# Shaping a nanobody against a peroxiredoxin

The target, a peroxiredoxin from a Gammaproteobacteria bacterium: MKTKIEWQEGVHFIANTESGNKIYMDGPIDSGGGNNGARPTEVLISGMGGCTAFDVISIAKYKGIKISNFEIDIEAIRTDSKPSLINKIHLSYRIKSDISNKQDLESIIKLSVKKQCSCCIILSKSVDITHSLEIY

The starting binder, a 118-residue nanobody: QVQLVETGGGLVQPGGSLKLSCAASGSISERTVRGWYRQAPGKQRELVATMIWEVSWISEDSVKGRFTISRDNAKNTVYLQMNSLKPEDTAVYYCNALELNYGNTQYWGQGTQVTVSS

Here is the predicted structure of the unmutated complex.
């Protein structure tokens, strides 16, 4: 797997992924950025969120669980040290599905976060990752 | 290339037991979703049991408490233990593997017949 970071100007960067897609990164305006992309750390936690979302959607489909909407709200907390590191992440899953699926979806989420999602596994070596589920 | 081979089917009396085996070749691991399906004559194929890592589910209410899925990682084999068999359990049983690889590749065994009859 390869990706290429190309500097544009200031602190604006474009990642050109091997799949032919782009990820835009930049800094905030009040700190000298252009706000023409996400912060690098936002991309990191978004990538983790996408990885676990893939597991949950794919396993739910295999089991015949109907999902009509799917969201993960991700909150990351940093240490006070320098550099300031993410040391805690909470994943709040909000899934539109039949309430009878709640127990199965909780099991699938736990499996993804603890065993299957490679991004979650890598980050969990230094980050405390927790999760919750709301069915609506 | 991945191949799945089912064994353990056959004819059994009501109330009897059978243990089906699904041996996998190739790159299949505990990261792969493993499942058992069955298809009775004139009916659609239905998911019976699922396993990934140490987590398992029995999908059919009519077999909960009677069927158990398990695995032997050293042999790369999953099992379906079927107890208290009933005539309505008569079907071709298929094992399935789903690789979670963004293409979500599925593999099927050839099936093994289970017949519950007096």
């Amino acid at each position: 797997m390869k990706t290429k970071i190309e500097w544009q100007e200031g602190v604006h960067f474009i990642a050109n992924t091997e799949s032919g897609n782009k990820i835009y990164m930049d800094g905030p305006i009040d700190s000298g950025g252009g706000n023409n992309g996400a912060r690098p750390t936002e991309v990191l936690i978004s990538g983790m969120g996408g990885c676990t979302a893939f597991d949950v959607i794919s396993i739910a489909k295999y089991k015949g669980i109907k999902i009509s909407n799917f969201e993960i709200d991700i909150e990351a907390i940093r240490t006070d040290s320098k550099p300031s590191l993410i040391n805690k992440i909470h994943l709040s899953y909000r899934i539109k599905s039949d309430i009878s699926n709640k127990q199965d979806l909780e099991s699938i989420i736990k499996l993804s976060v603890k065993k299957q999602c490679s991004c979650c596994i890598i980050l969990s070596k230094s980050v405390d990752i927790t999760h919750s589920l709301e069915i609506y | 290339q991945v191949q799945l081979v089912e064994t353990g089917g056959g004819l059994v009396q009501p109330g009897g037991s059978l243990k089906l085996s699904c041996a996998a070749s190739g790159s299949i691991s505990e990261r792969t979703v493993r499942g058992w399906y069955r298809q009775a004559p004139g009916k659609q194929r239905e998911l019976v049991a699922t396993m990934i890592w140490e987590v398992s589910w029995i999908s059919e209410d009519s077999v909960k408490g009677r069927f158990t899925i398990s695995r032997d990682n050293a042999k790369n084999t999953v099992y379906l233990q079927m107890n208290s068999l009933k005539p309505e359990d008569t079907a071709v049983y298929y094992c399935n593997a789903l690789e979670l690889n963004y293409g979500n590749t599925q593999y099927w065994g050839q099936g093994t017949q289970v017949t519950v009859s007096s």

The site lies on the target's helices. Its Tyr62 sits among several nanobody residues, with Phe54, Ile59 and Leu111 offering hydrophobic surface, and Ser58, Lys63, Lys115 and Gln116 offering polar groups. Numbering runs sequentially along each chain and follows no antibody scheme.

Every structure and binding effect here is computed, not measured. Each round tests a substitution on the current lead, the best design so far.

## 1. V33P

Val33, in the binder's CDR1, rests against target Tyr62. Is V33P deleterious to binding?

Prediction: Yes, severely. Proline still touches Tyr62, but binder Arg31 loses its hydrogen bonds and packing with target Gln116. The constrained proline backbone probably reshapes the loop. The starting design remains the current lead.

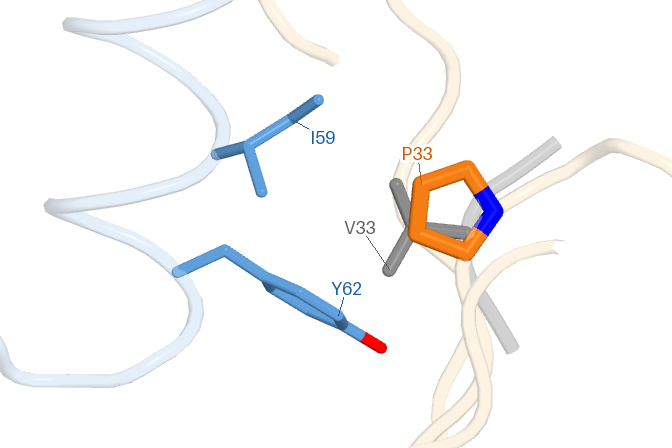
V33P beside target Ile59 and Tyr62, with the old side chain in gray, the new one in orange and target residues in blue. In every panel, a dashed line is a polar contact in that particular model; the text counts only contacts that most of the models share.

## 2. R31P

Binder Arg31, also in CDR1, lies against target Gln116. Its backbone hydrogen-bonds to that residue, and its side chain bonds to the glutamine's backbone. How does R31P bind compared with the current lead?

Prediction: More weakly. Proline only grazes Gln116. It has neither a backbone NH nor a polar side chain, which likely explains the lost hydrogen bonds.

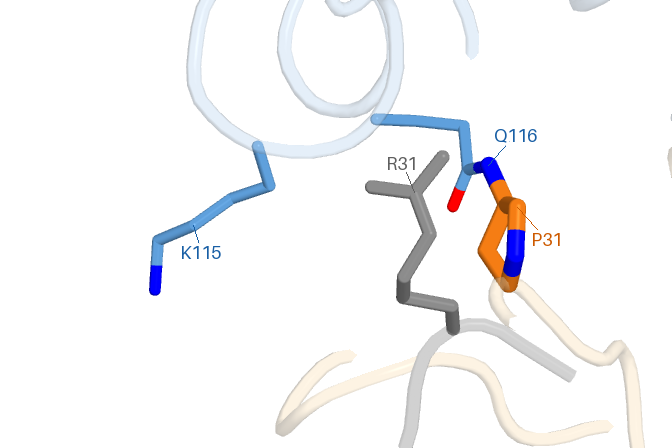
R31P with target Lys115 and Gln116.

## 3. T50G

Thr50, in the binder's CDR2, contacts target Tyr62. Is T50G harmful or helpful to the complex?

Prediction: Helpful. Glycine makes no lasting target contact, but binder Trp57 now meets Tyr62 and leaves target Ile108, while binder Leu47 leaves target Lys63. Removing the branched threonine may give the tryptophan room to settle against the tyrosine. T50G is carried forward into the current lead.

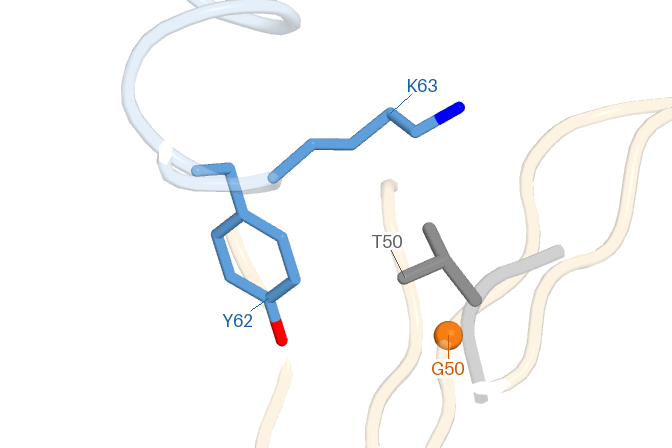
T50G with target Tyr62 and Lys63.

## 4. Y102L

Tyr102, in the binder's CDR3, leans on target Phe54. Is Y102L expected to increase affinity?

Prediction: No; a large decrease is expected. Leucine scarcely reaches Phe54. Although hydrophobic, it is shorter and lacks the flat ring that seems to suit this aromatic partner.

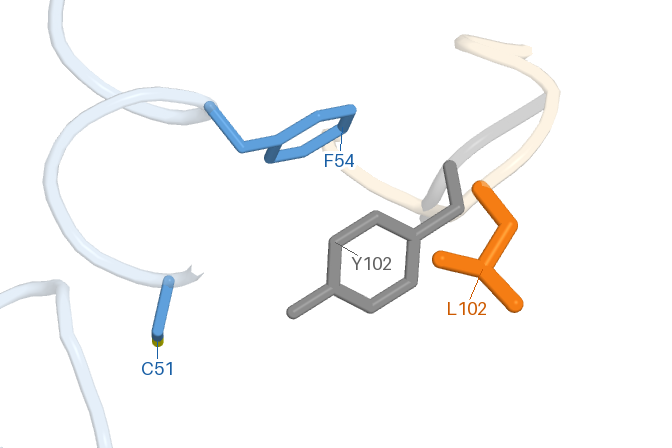
Y102L with target Cys51 and Phe54.

## 5. L98Y

Binder Leu98, in CDR3, sits against target Tyr62. Is L98Y deleterious to binding?

Prediction: Yes. The new ring keeps the Tyr62 contact, but binder Asn104 loses its packing against target Phe54 and its hydrogen bond to target Ser58. The extra bulk probably displaces that part of the loop.

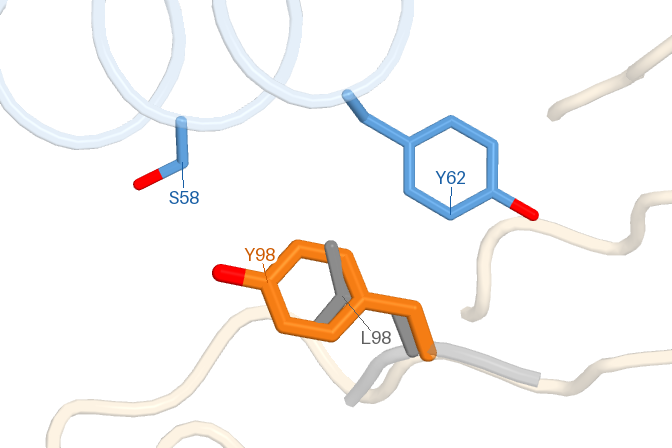
L98Y with target Ser58 and Tyr62.

## 6. R31K

Binder Arg31 holds target Gln116 through backbone and side chain alike. How does R31K, which keeps the positive charge, compare with the current lead?

Prediction: It binds more weakly. Only the hydrogen bond from the binder's backbone survives. Charge alone apparently cannot replace arginine's longer reach and flat guanidinium group.

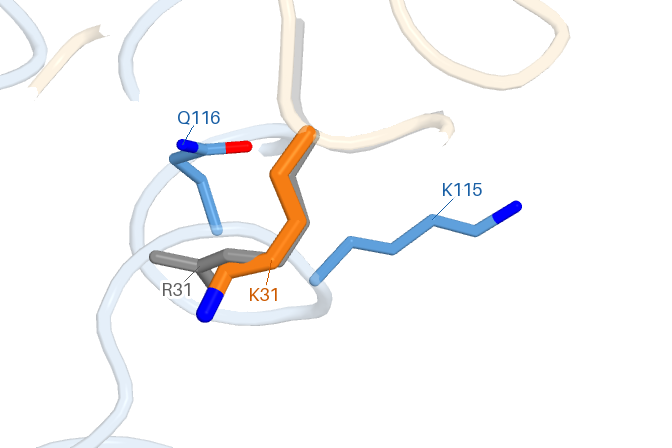
R31K with target Lys115 and Gln116.

## 7. R31W

R31W puts a broad indole where the binder's arginine lies along target Gln116 and bonds to it. Is this harmful or helpful?

Prediction: Harmful. Tryptophan retains the bond made by the binder's backbone, but reproduces neither the side-chain bond nor the packing. A large surface presumably offers little unless it can lie against the target.

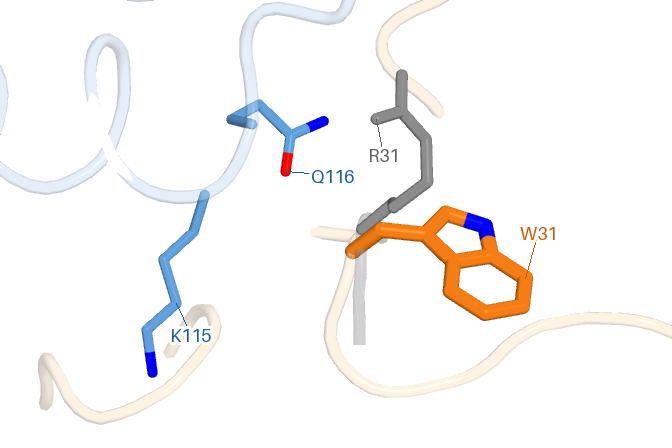
R31W with target Lys115 and Gln116.

## 8. R31Y

R31Y trades the same binder arginine, the partner of target Gln116, for a ring bearing a hydroxyl. Should affinity increase?

Prediction: No; a decrease is expected. Again only the binder's backbone bond remains. Lysine, tryptophan and tyrosine all give up the same contacts, suggesting that arginine's particular geometry matters.

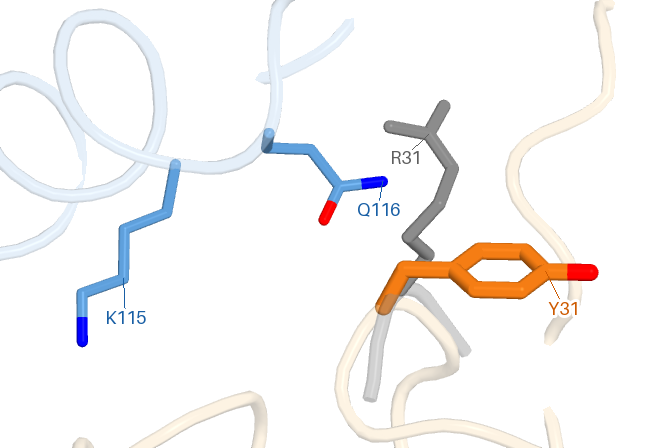
R31Y with target Lys115 and Gln116.

## 9. G35M

Gly35, in the binder's CDR1, hydrogen-bonds to target Tyr62 through its backbone. Is G35M deleterious?

Prediction: Yes. Methionine touches Tyr62, but the bond disappears, and binder Val33 and Leu47 lose contact with that ring. Elsewhere, binder Ile52 shifts from target Leu111 to Ile59, binder Val55 meets Leu111, and binder Arg31 bonds to the backbone of target Lys115. The added side chain seems to crowd Tyr62 and shift the interface.

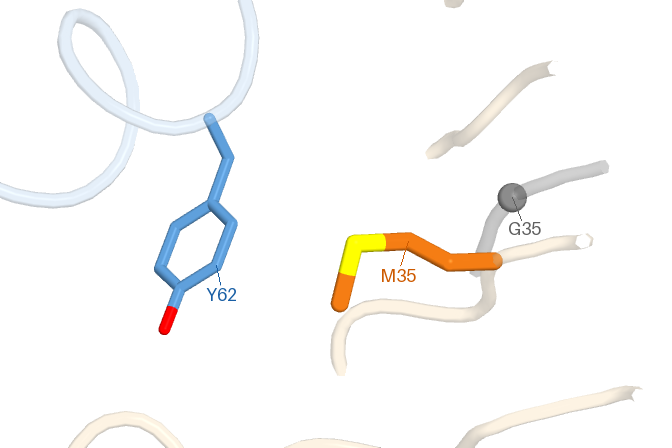
G35M with target Tyr62.

## 10. W53F

Binder Trp53, in CDR2, covers target Leu111 and Lys115 and hydrogen-bonds to Gln116. How does W53F bind relative to the current lead?

Prediction: Less tightly. Phenylalanine preserves the packing but has no ring NH to offer Gln116. That missing hydrogen bond is the likely cost.

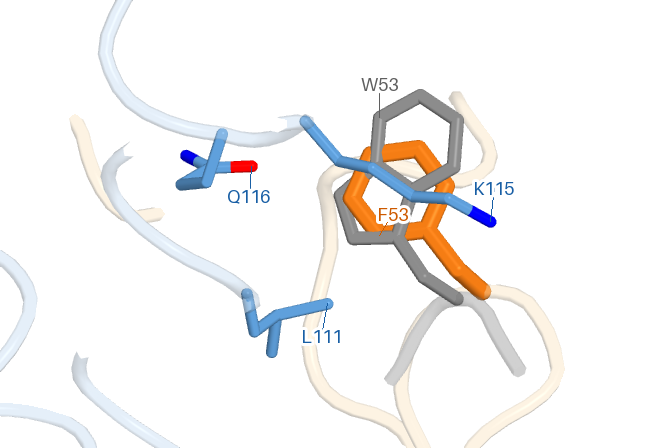
W53F with target Leu111, Lys115 and Gln116.

## 11. G35S

G35S adds a small polar side chain to binder Gly35, whose backbone bonds to target Tyr62. Does it harm or help the complex?

Prediction: It harms it greatly. The interface shifts much as with methionine, but serine makes no stable target contact, and binder Asn96 also loses its hydrogen bond to Tyr62. Both side chains appear to disturb the tyrosine's seat, with methionine perhaps recovering something through packing.

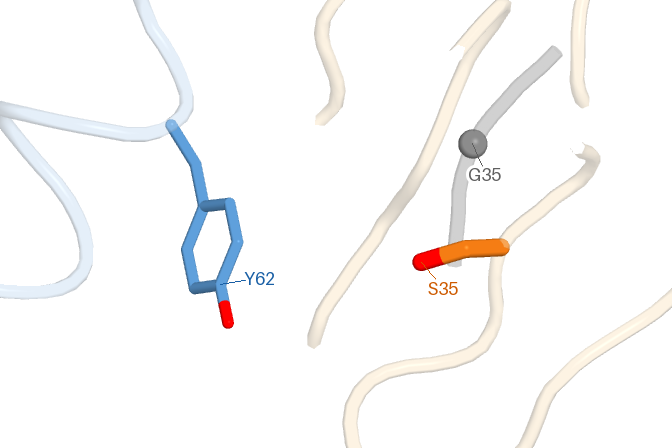
G35S with target Tyr62.

## 12. L98F

L98F replaces the binder's leucine against target Tyr62 with a nonpolar ring. Is higher affinity expected?

Prediction: No, lower. Phenylalanine still meets Tyr62, and binder Leu100 gains contact with target Ser58. However, binder Gly35 loses its bond to Tyr62, and binder Asn104 lets go of target Phe54 and Ser58. Since tyrosine also dislodges Asn104, ring bulk is a likelier cause than the hydroxyl.

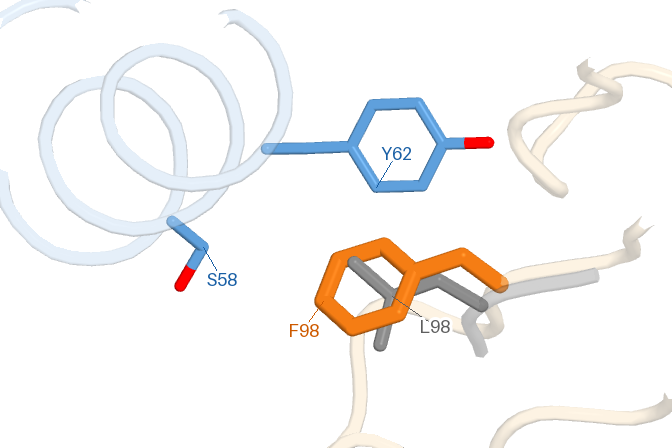
L98F with target Ser58 and Tyr62.

## 13. L98W

Binder Leu98, the neighbour of target Tyr62, now becomes tryptophan. Is L98W deleterious?

Prediction: Yes, strongly. The indole reaches target Ser58 as well as Tyr62, yet the contacts of binder Gly35 and Asn104 are lost again. The largest ring fares worst of the three, consistent with a space sized for leucine.

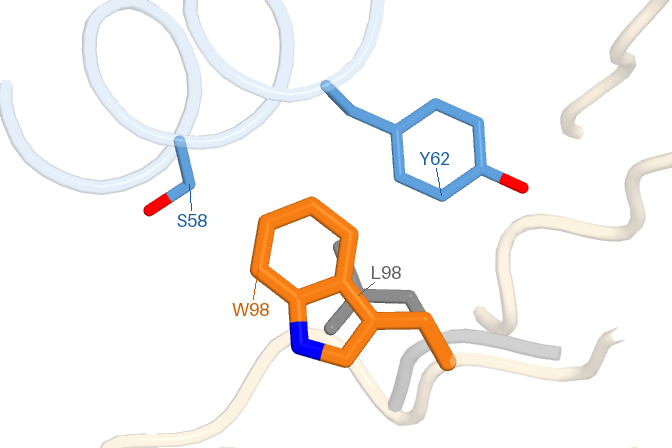
L98W with target Ser58 and Tyr62.

## 14. V55Y

Val55, in the binder's CDR2, only brushes target Ser107 and Leu111. How does V55Y bind compared with the current lead?

Prediction: More tightly. Tyrosine lies across target Ser107, Ile108 and Leu111 and hydrogen-bonds to target Lys63 and Asp104. Binder Ile52 also gains contact with target Ile59. The ring probably fills unused space while delivering its hydroxyl to polar partners. V55Y joins T50G in the current lead.

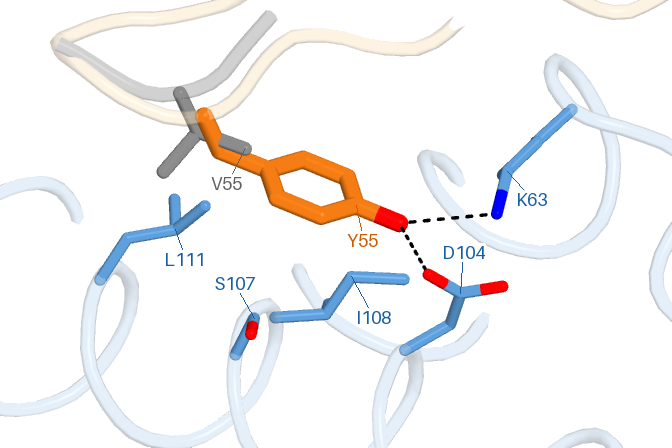
V55Y with target Lys63, Asp104, Ser107, Ile108 and Leu111.

## 15. I52Y

Binder Ile52, in CDR2, now nestles against target Ile59 and Leu111. Is I52Y harmful or helpful?

Prediction: Harmful. Tyrosine keeps those contacts and adds target Gln116, but binder Tyr55 now touches target Lys63 without bonding to it. The larger residue may nudge Tyr55 out of position, or its hydroxyl may suit this hydrophobic patch poorly.

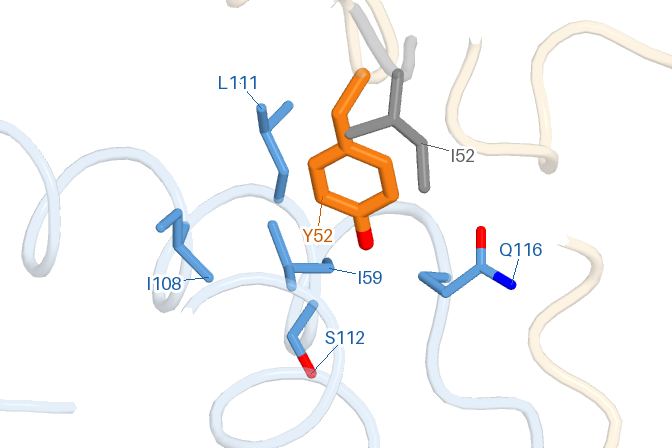
I52Y with target Ile59, Ile108, Leu111, Ser112 and Gln116.

## 16. L100Y

Leu100, in the binder's CDR3, contacts target Ile59 and Gln116. Is L100Y expected to raise affinity?

Prediction: No; a large drop is expected. Tyrosine leaves Ile59 for target Phe54, Asp55 and Ser58, and hydrogen-bonds to Asp55 and Gln116. Meanwhile, binder Tyr102 and Asn104 come away from Phe54, and binder Asn96 loses its packing against target Tyr62. The new contacts apparently cannot repay this disruption of CDR3.

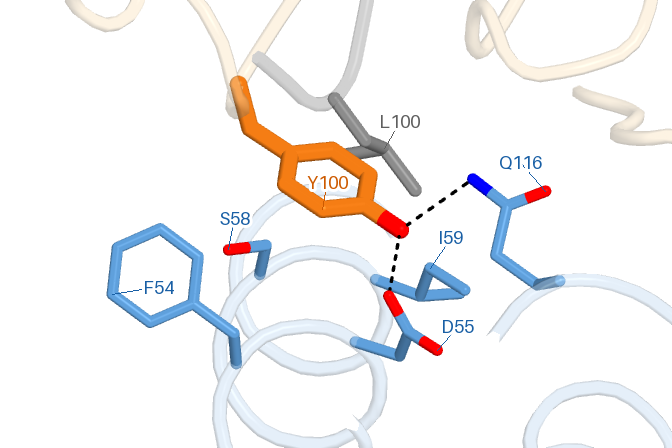
L100Y with target Phe54, Asp55, Ser58, Ile59 and Gln116.

## 17. N96M

Binder Asn96, in CDR3, touches target Tyr62 and hydrogen-bonds to it. Is N96M deleterious?

Prediction: Yes, severely. Methionine keeps the packing without the bond, and binder Leu100 loses contact with target Gln116. Removing the amide may leave the tyrosine's hydroxyl enclosed and short of a polar partner.

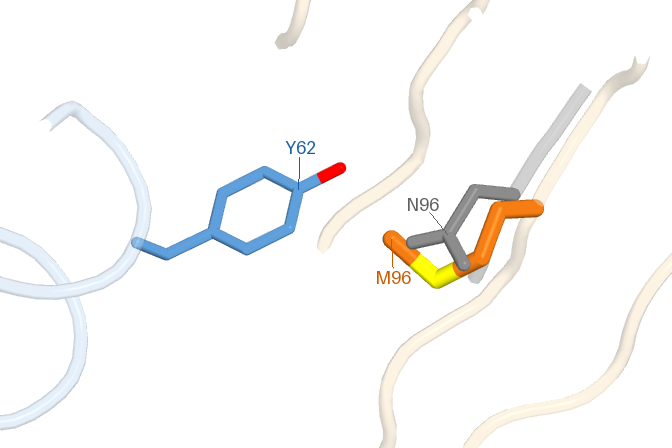
N96M with target Tyr62.

## 18. W53T

In the current lead, binder Trp53 rests on target Lys115 and bonds to Gln116. How does W53T bind by comparison?

Prediction: Far more weakly. Threonine contacts only target Leu111, and binder Tyr55 loses its bond to target Asp104. The milder loss with phenylalanine, though on an earlier lead, suggests that both the ring surface and the indole NH contribute.

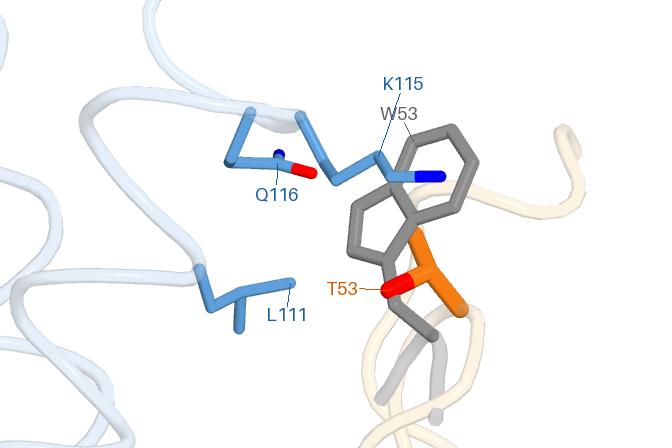
W53T with target Leu111, Lys115 and Gln116.

## What does this target want from a binder?

The best design carries T50G and V55Y. It is predicted to bind far better than the start, and its interface is modelled with confidence.

Its sequence: QVQLVETGGGLVQPGGSLKLSCAASGSISERTVRGWYRQAPGKQRELVAGMIWEYSWISEDSVKGRFTISRDNAKNTVYLQMNSLKPEDTAVYYCNALELNYGNTQYWGQGTQVTVSS

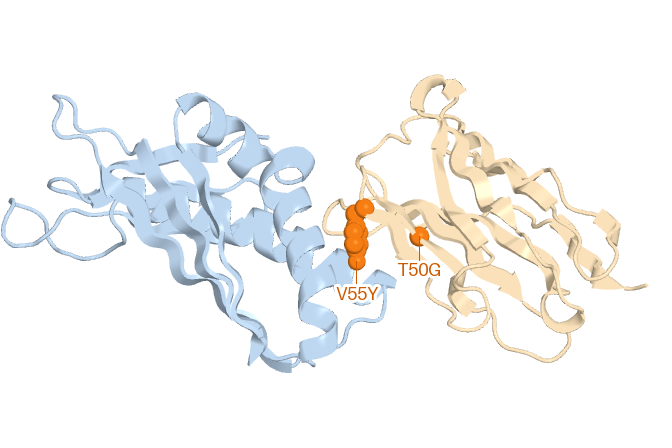
The whole final complex, with the target in pale blue, the binder in pale orange and the side chains that differ from the start as orange spheres.

Around target Tyr62, the predictions favor a close-fitting pocket formed by binder Val33, Tyr37, Leu47, Trp57 and Leu98, with the amide of Asn96 supplying a hydrogen bond. They prefer glycine at binder positions 35 and 50, probably for the room it leaves.

Near target Lys115 and Gln116, they favor side chains that both pack and donate hydrogen bonds, namely binder Arg31 and Trp53. Binder Glu54 adds a salt bridge to Lys115, though no round tests it. Binder position 55 favors tyrosine, whose ring covers the helix around target Ile108 while it bonds to target Lys63 and Asp104. Target Ile59 is best served by the aliphatic binder residues Ile52 and Leu100, and target Phe54 by the binder's aromatic Tyr102, supported by Asn104.

The predictions argue against proline at binder position 31 or 33, the aromatic replacements tried at 52, 98 and 100, smaller residues at 53 and 102, and giving up the side-chain hydrogen bonds at 31, 53 and 96. They favor added bulk where the target is only loosely touched and the neighbouring contacts can stay in place.